# Reading a minibinder's interface with a DUF4138 protein

The target is a DUF4138 domain-containing protein from Bacteroidales, possibly a single domain of it: MVSLFFSPMICAQNYDSEAETVEPMDASVSEYLYVDVYGTGNVKFTMPIDKTITSQGTPVYTQIPVKYGTVPGVGILVTFSVSKYAFITTSDNQTFGISSGEQKQILIKNLSYPQITIQFQN

The starting design is a 64-residue minibinder: MSEEYIKKYIKTLEFYISFFERNRKEAVESGAELDKQTGYSIEEIDEILEYLYRLRKRYKALLA

This is the structural model for those sequences.
Amino acid sequence: MVSLFFSPMICAQNYDSEAETVEPMDASVSEYLYVDVYGTGNVKFTMPIDKTITSQGTPVYTQIPVKYGTVPGVGILVTFSVSKYAFITTSDNQTFGISSGEQKQILIKNLSYPQITIQFQN
Amino acid sequence: MSEEYIKKYIKTLEFYISFFERNRKEAVESGAELDKQTGYSIEEIDEILEYLYRLRKRYKALLA
Repeated sequence: MVSLFFSPMICAQNYDSEAETVEPMDASVSEYLYVDVYGTGNVKFTMPIDKTITSQGTPVYTQIPVKYGTVPGVGILVTFSVSKYAFITTSDNQTFGISSGEQKQILIKNLSYPQITIQFQN
Repeated sequence: MSEEYIKKYIKTLEFYISFFERNRKEAVESGAELDKQTGYSIEEIDEILEYLYRLRKRYKALLA
């Protein structure tokens, strides 16, 4: 029943002053972006935070905190680049390739278990 | 709330604003009903942008 907290009226009344209104957050909203990296390469995030993740053939399963680098009620904005060509998939079913040195910006709308998978190609 | 956090969050808001403004422009220019990258309609993007503008204004005021 609490999954309807995004209703404007769930904040107790009409949203008369948007400057001080805080949208209710579902308790299942993740504080992390989960990151899986396969193959050999580096992925560099500049959003949600600055972080470089290196995989050397063994899969890396890690997470990036989103508390300070996102607007969770809108989605998780992810900005990243890769050291070589990779296939990307996301928890909200985005699929694309990214070239070495290309900086890509995407919005991940799945808020419960947001995930990005980076599959480096040989 | 520290000044460092406020400045970082303003920068985050500016990234979100830039992303949605660009995607809105591309959707309008292509005649698309929905933005393919986000799945949001133009109207939904405008609602999101209005919210982001209010947040940016609020956080900038905290630095004054």

The site combines a target loop, running from Tyr68 to Gly75, with the strand residues Met47, Leu77, Gln105 and Leu107 and with Lys109 in another loop. The binder lays its first helix across this surface, supported by its connecting loop and second helix. All structures and binding effects here are computed, not measured.

Each candidate is made from the parent sequence, meaning the best design so far. From here on, residues belong to the binder unless marked as the target's.

## The first helix and its surroundings

What happens to binding with histidine in place of Tyr9, phenylalanine in place of Leu52 and lysine in place of Arg54?

Result: Predicted binding is greatly impaired. In the parent, Tyr9 hydrogen-bonds to the backbone of target Thr70. On the second helix, Leu52 rests against target Val71, while Arg54 makes no lasting contact. The candidate cannot be placed reliably, and no single replacement can be blamed.

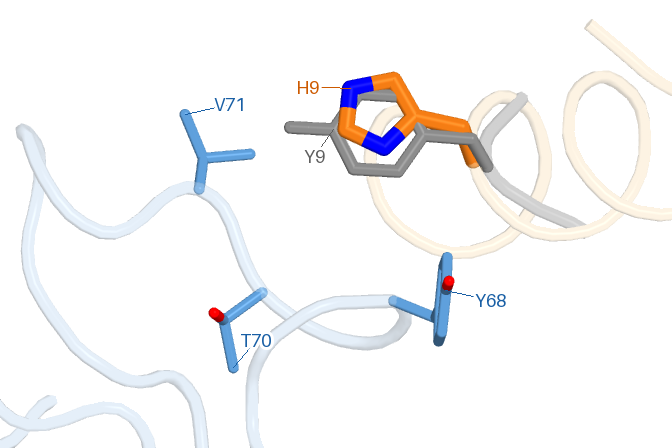
Histidine (orange) in place of Tyr9 (gray), overlaid on the parent's pose, with target Tyr68, Thr70 and Val71 in blue. Dashes in these pictures mark polar contacts in a single prediction; the text counts only contacts that most of the models share.

Would you keep a candidate with methionine in place of both Tyr5 and Leu13, and asparagine in place of Phe19?

Result: Drop it; modelled binding suffers badly. The parent's Tyr5 meets target Tyr68, Leu13 grazes target Val71, and Phe19 covers target Leu77, Gln105 and Leu107. Removing two aromatic rings from this helix may be why no dependable complex emerges.

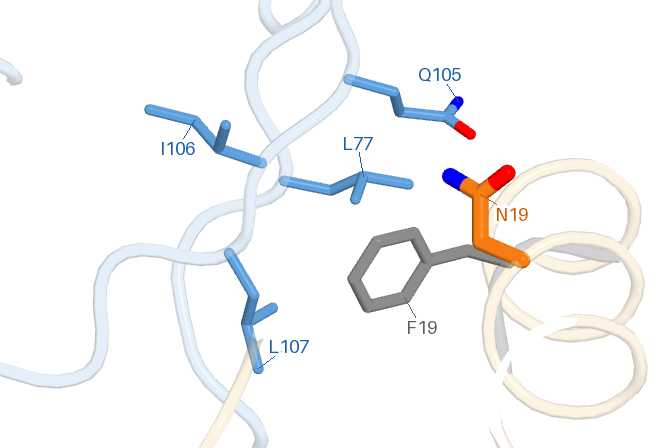
Asparagine in place of Phe19, overlaid on the parent's pose beside target Leu77, Gln105, Ile106 and Leu107.

Does phenylalanine in place of Tyr16 favour or disfavour binding?

Result: It favours predicted binding and is carried forward. Tyrosine lies against target Thr70, Val71, Val74 and Leu77 and hydrogen-bonds to the target backbone. Phenylalanine, lacking the hydroxyl, gives up those bonds, but the binder shifts and the ring also reaches target Gly69, Gly75, Ile76 and Leu107. Lys8 and Thr12 gain contact with target Tyr68, Thr12 bonding to its backbone while leaving target Thr70. Better nonpolar packing apparently outweighs the lost bonds.

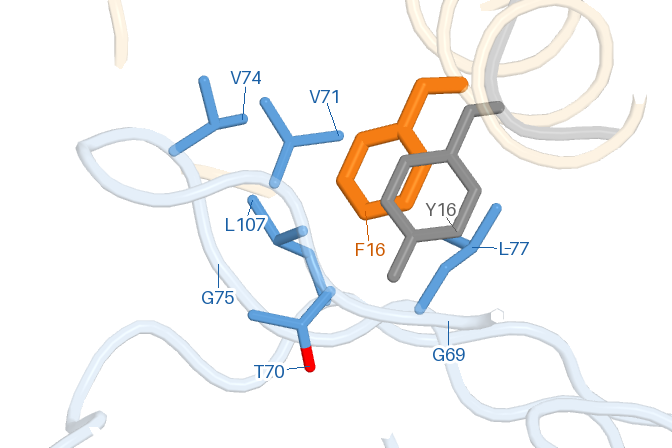
Phenylalanine in place of Tyr16, among target Val71, Val74, Leu77 and Leu107.

## The end of the second helix

Does alanine in place of Leu62 leave binding intact?

Result: Yes, it is essentially untouched in the prediction, and the parent sequence stands. Neither side chain engages the target steadily. Tyr5 picks up a contact with target Lys67, without evident benefit.

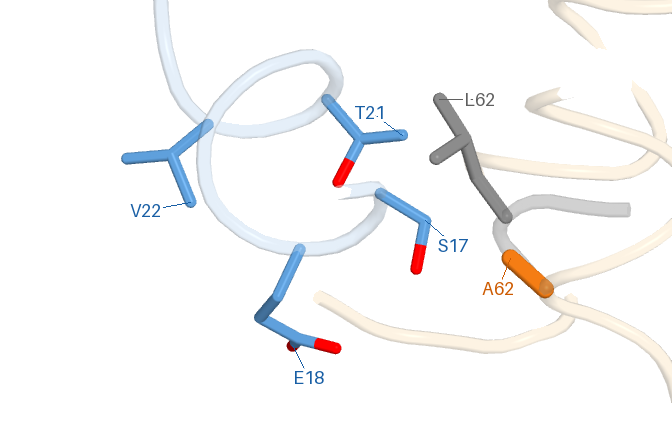
Alanine in place of Leu62, with target Ser17, Glu18, Thr21 and Val22.

## The aromatic face and its edges

Is the binder less effective with leucine in place of Phe16, tryptophan in place of Phe19 and valine in place of Phe20?

Result: Yes, it is predicted to be far less effective. The parent's three rings cover the patch around target Val74, Leu77 and Leu107, whereas the candidate finds no convincing position. All the replacements are hydrophobic, which suggests that shape matters too.

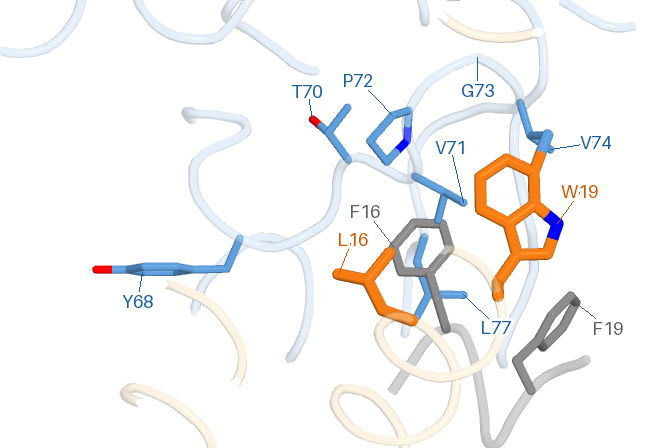
Leucine in place of Phe16 and tryptophan in place of Phe19, with target Tyr68, Val71, Val74 and Leu77.

How does a candidate rank with alanine in place of Met1 and leucine in place of both Phe20 and Tyr51?

Result: Far below the parent sequence in computed binding. Met1 has no steady partner, but both rings touch target Val74, and Phe20 also meets target Leu107. Leucines may fill that space poorly, though the candidate's placement is too uncertain to tell.

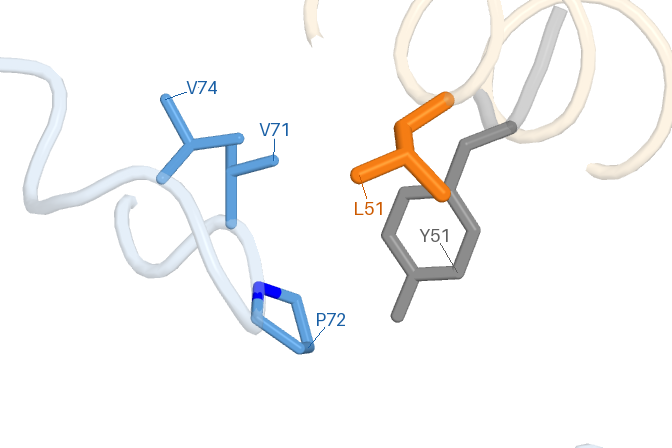
Leucine in place of Tyr51, with target Val71, Pro72 and Val74.

How would you characterise the effect of serine in place of Phe15?

Result: Predicted binding improves, and Ser15 joins Phe16 in the parent sequence. The ring leans on target Met47, whereas serine only brushes target Met47 and Leu77. Reduced contact does not itself explain the gain, but the binder moves, so a small side chain may let it settle better.

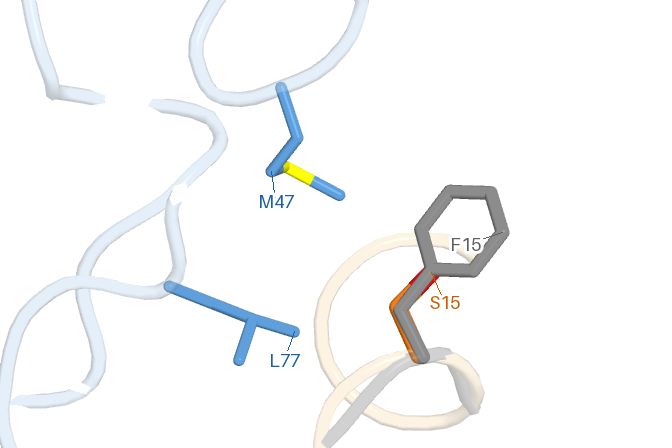
Serine in place of Phe15 near target Met47 and Leu77, with the old binder overlaid on the new pose.

Should we keep or drop glutamine in place of Leu13, lysine in place of Tyr40 and isoleucine in place of Tyr51?

Result: Drop them; expected binding falls steeply, with no trustworthy placement. In the parent, these positions lie by target Val71, Lys109 and Val74, respectively. Lys40 might repel target Lys109, but its effect cannot be separated from the others.

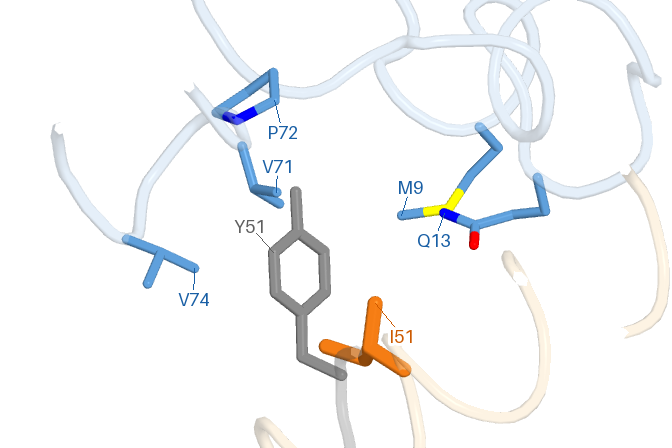
Isoleucine in place of Tyr51, with target Val71, Pro72 and Val74.

Is binding favoured by alanine in place of Lys8?

Result: No, the prediction disfavours it. Alanine still touches target Tyr68, although the binder shifts. Lysine's long hydrocarbon stem plausibly offers that ring more surface than a methyl group can.

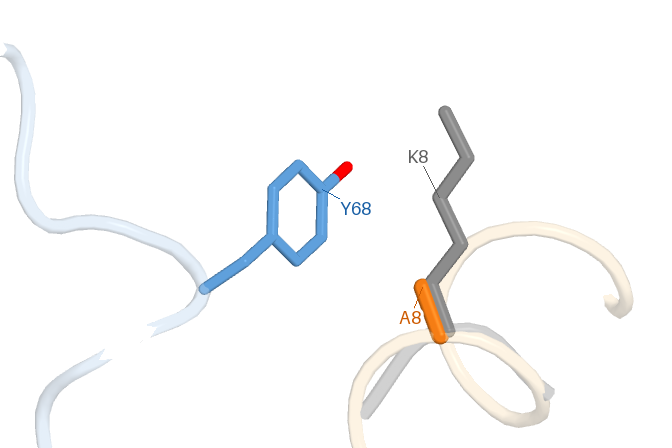
Alanine in place of Lys8, beside target Tyr68.

Does binding stay intact with isoleucine in place of Phe16?

Result: No, modelled binding is severely impaired. Of the ring's broad contacts, isoleucine retains only target Val71 and Leu77. A shorter, branched side chain seems unable to fill a space that suits a flat ring.

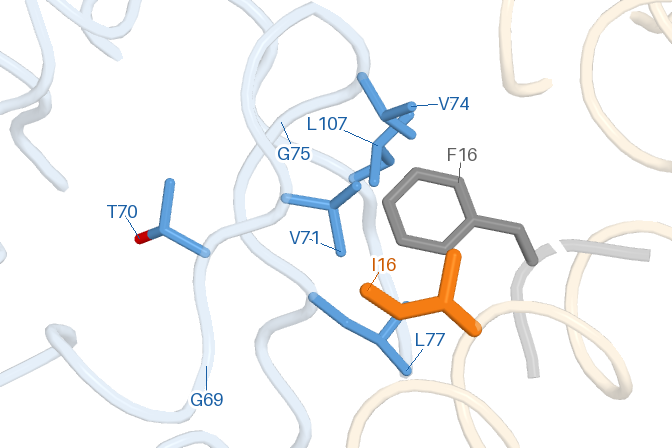
Isoleucine in place of Phe16, among target Val71, Val74, Leu77 and Leu107.

Do isoleucine in place of Phe19, leucine in place of Gln37 and tryptophan in place of Leu52 make the binder less effective?

Result: Yes, far less by prediction, and no reliable complex is found. The parent's Phe19 spans target Leu77 and Gln105 through Leu107, Gln37 bonds from the loop to the backbone of target Gln105, and Leu52 meets target Val71. A lost ring, a lost amide or added bulk could each contribute.

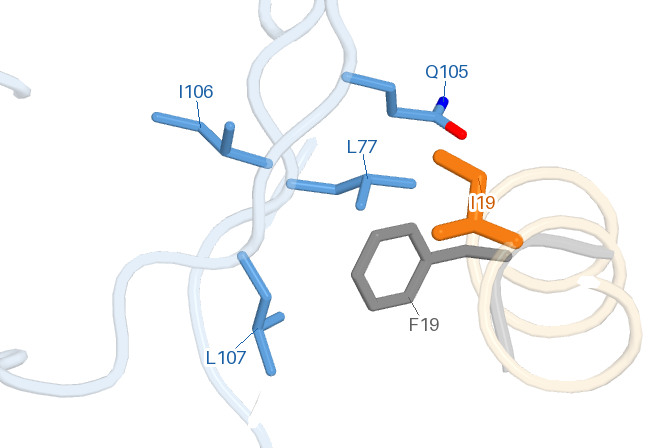
Isoleucine in place of Phe19, overlaid on the parent's pose beside target Leu77, Gln105, Ile106 and Leu107.

Where does methionine in place of Leu13 rank?

Result: Below the parent sequence in predicted binding. The binder shifts, but both side chains merely graze target Val71, so the contacts leave the loss unexplained.

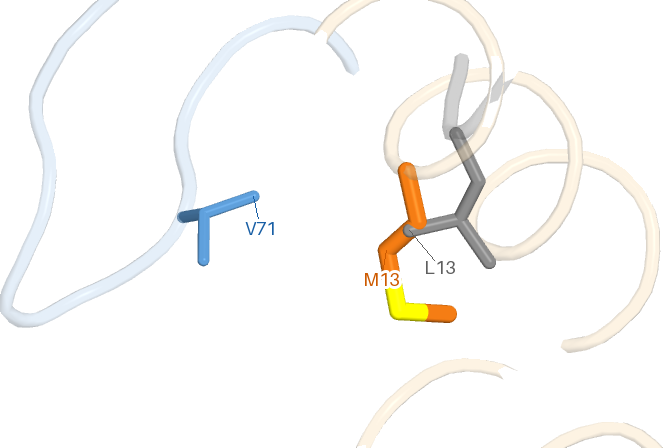
Methionine in place of Leu13, beside target Val71.

What becomes of binding with histidine in place of Arg22?

Result: Computed binding is about unchanged, and arginine stays. Its hydrogen bond to target Gln105 disappears, and the shorter histidine finds no steady partner as the binder shifts. That bond probably contributes little.

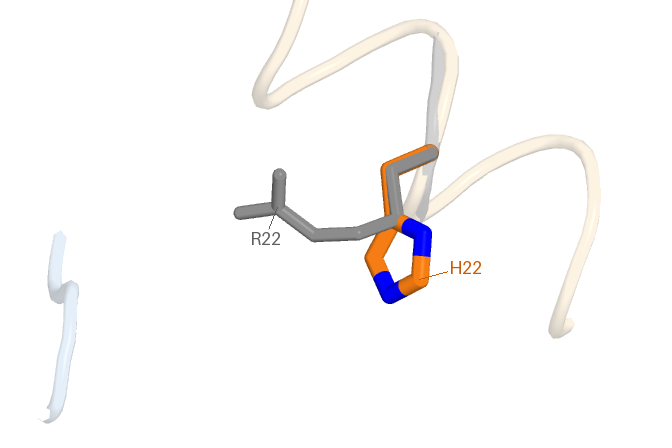
Histidine in place of Arg22, with the old binder overlaid on the new pose and no target residue close enough to draw.

## The connecting loop

Would you keep lysine in place of both Leu34 and Glu43, together with phenylalanine in place of Tyr40?

Result: Keep them; predicted binding improves, and all three enter the parent sequence. Phe40 lies against target Lys109 as tyrosine does, and in the shifted complex Thr38 regains contact with target Leu107. Position 34 in the loop and position 43 in the second helix lack steady target contacts before and after. Either added positive charge or a reseated loop could help, so the credit belongs to the set.

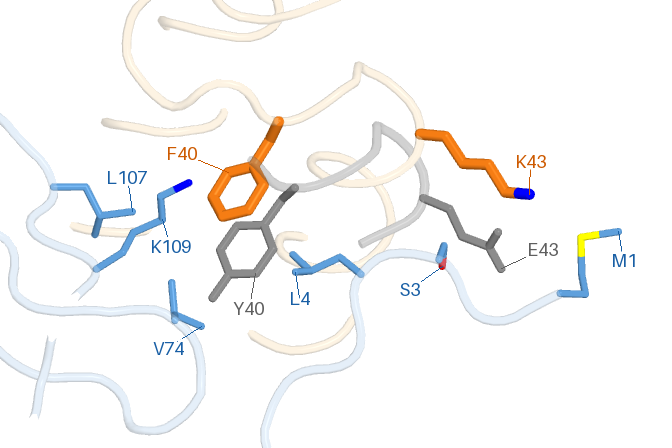
Phenylalanine in place of Tyr40 and lysine in place of Glu43, with target Ser3, Val74, Leu107 and Lys109.

## Across the two helices

Does threonine in place of Tyr51 favour or disfavour binding?

Result: It strongly disfavours modelled binding. In this parent, Tyr51 reaches from the second helix to target Phe6. Threonine makes no lasting contact, the binder moves, and Phe16 loses target Ile76. The large ring may therefore help position the centre of the interface.

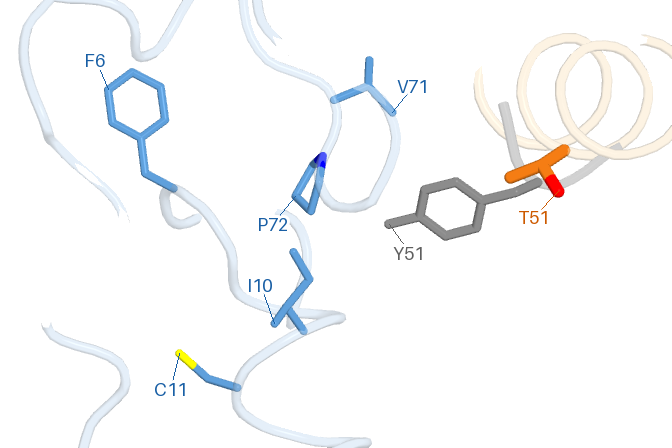
Threonine in place of Tyr51, with target Phe6, Val71 and Pro72.

Does asparagine in place of Phe19, on its own, leave binding intact?

Result: No, predicted binding is greatly impaired, and the binder has no credible placement. A small polar amide is presumably a poor cover for target Leu77, Ile106 and Leu107. This replacement alone could account for the earlier loss alongside the two methionines, though that does not clear them.

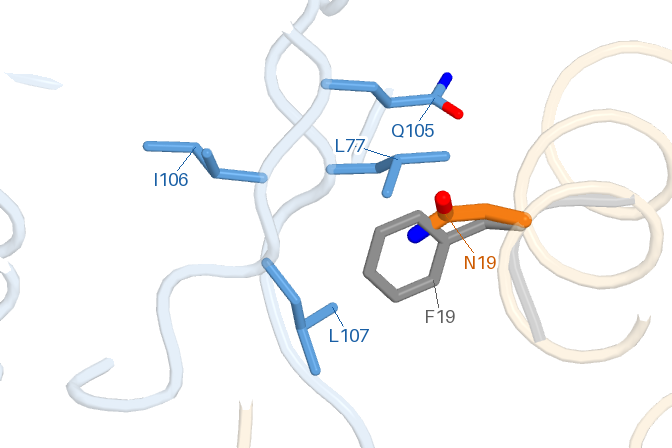
Asparagine in place of Phe19, overlaid on the parent's pose near target Leu77, Gln105, Ile106 and Leu107.

Does tyrosine in place of Leu52 render the binder less effective?

Result: Yes, it is expected to be far less effective. Tyrosine keeps leucine's contact with target Val71 and adds target Val74, but the binder shifts and Tyr9 loses its bond to the backbone of target Thr70. The extra bulk may lever the first helix out of position.

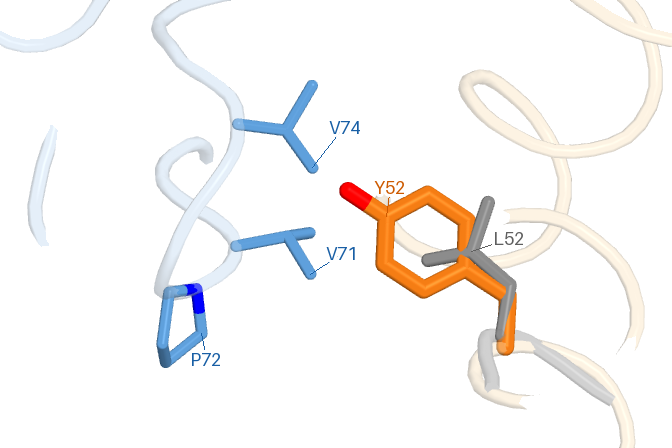
Tyrosine in place of Leu52 near target Val71, Pro72 and Val74, with the old binder overlaid on the new pose.

How should methionine in place of Tyr59 be ranked?

Result: Below the parent sequence in computed binding. The binder shifts, yet neither residue at this second-helix position steadily touches the target, so direct contacts offer no explanation.

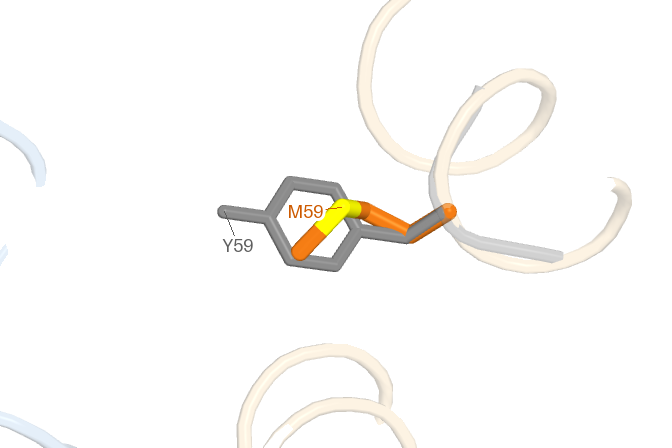
Methionine in place of Tyr59, with the old binder overlaid on the new pose and no target residue close enough to draw.

## The whole interface

The best design carries Ser15, Phe16, Lys34, Phe40 and Lys43. Its interface is modelled with confidence, and it is predicted to bind far better than the start: MSEEYIKKYIKTLESFISFFERNRKEAVESGAEKDKQTGFSIKEIDEILEYLYRLRKRYKALLA

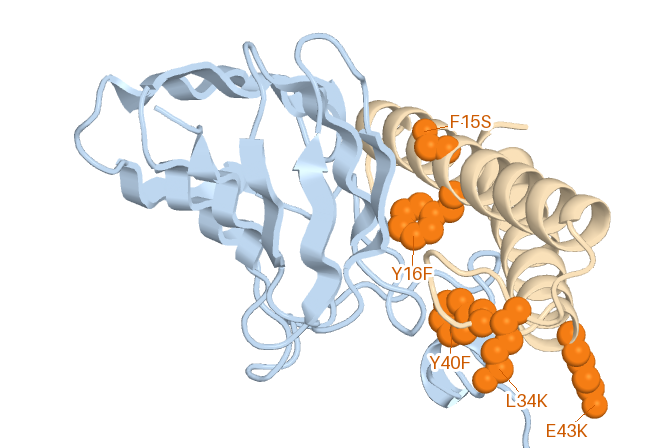
The final complex, with the target pale blue, the binder pale orange and side chains that differ from the start as orange spheres.

What does this target want from a binder? The predictions favour an aromatic centre, with Phe16 among target Val71, Val74, Ile76 and Leu77, and Phe19 over target Leu77 and Leu107. Phe20 adjoins them, though it is never replaced alone. On the second helix, they favour the large Tyr51 against target Phe6 and the more compact Leu52 against target Val71.

At the edges, they prefer a small side chain at position 15 and lysine over alanine at position 8. The best design also keeps hydrogen bonds from Tyr9, Thr12 and Gln37 to the target backbone, and gains from Lys34, Phe40 and Lys43 as a group. Positions 22 and 62 appear tolerant.

The predictions argue against a hydroxyl or a branched aliphatic side chain at position 16, small polar residues at 19 or 51, and a bulky ring at 52. They also disfavour methionine at 13 or 59, even though those positions make little or no contact with the target.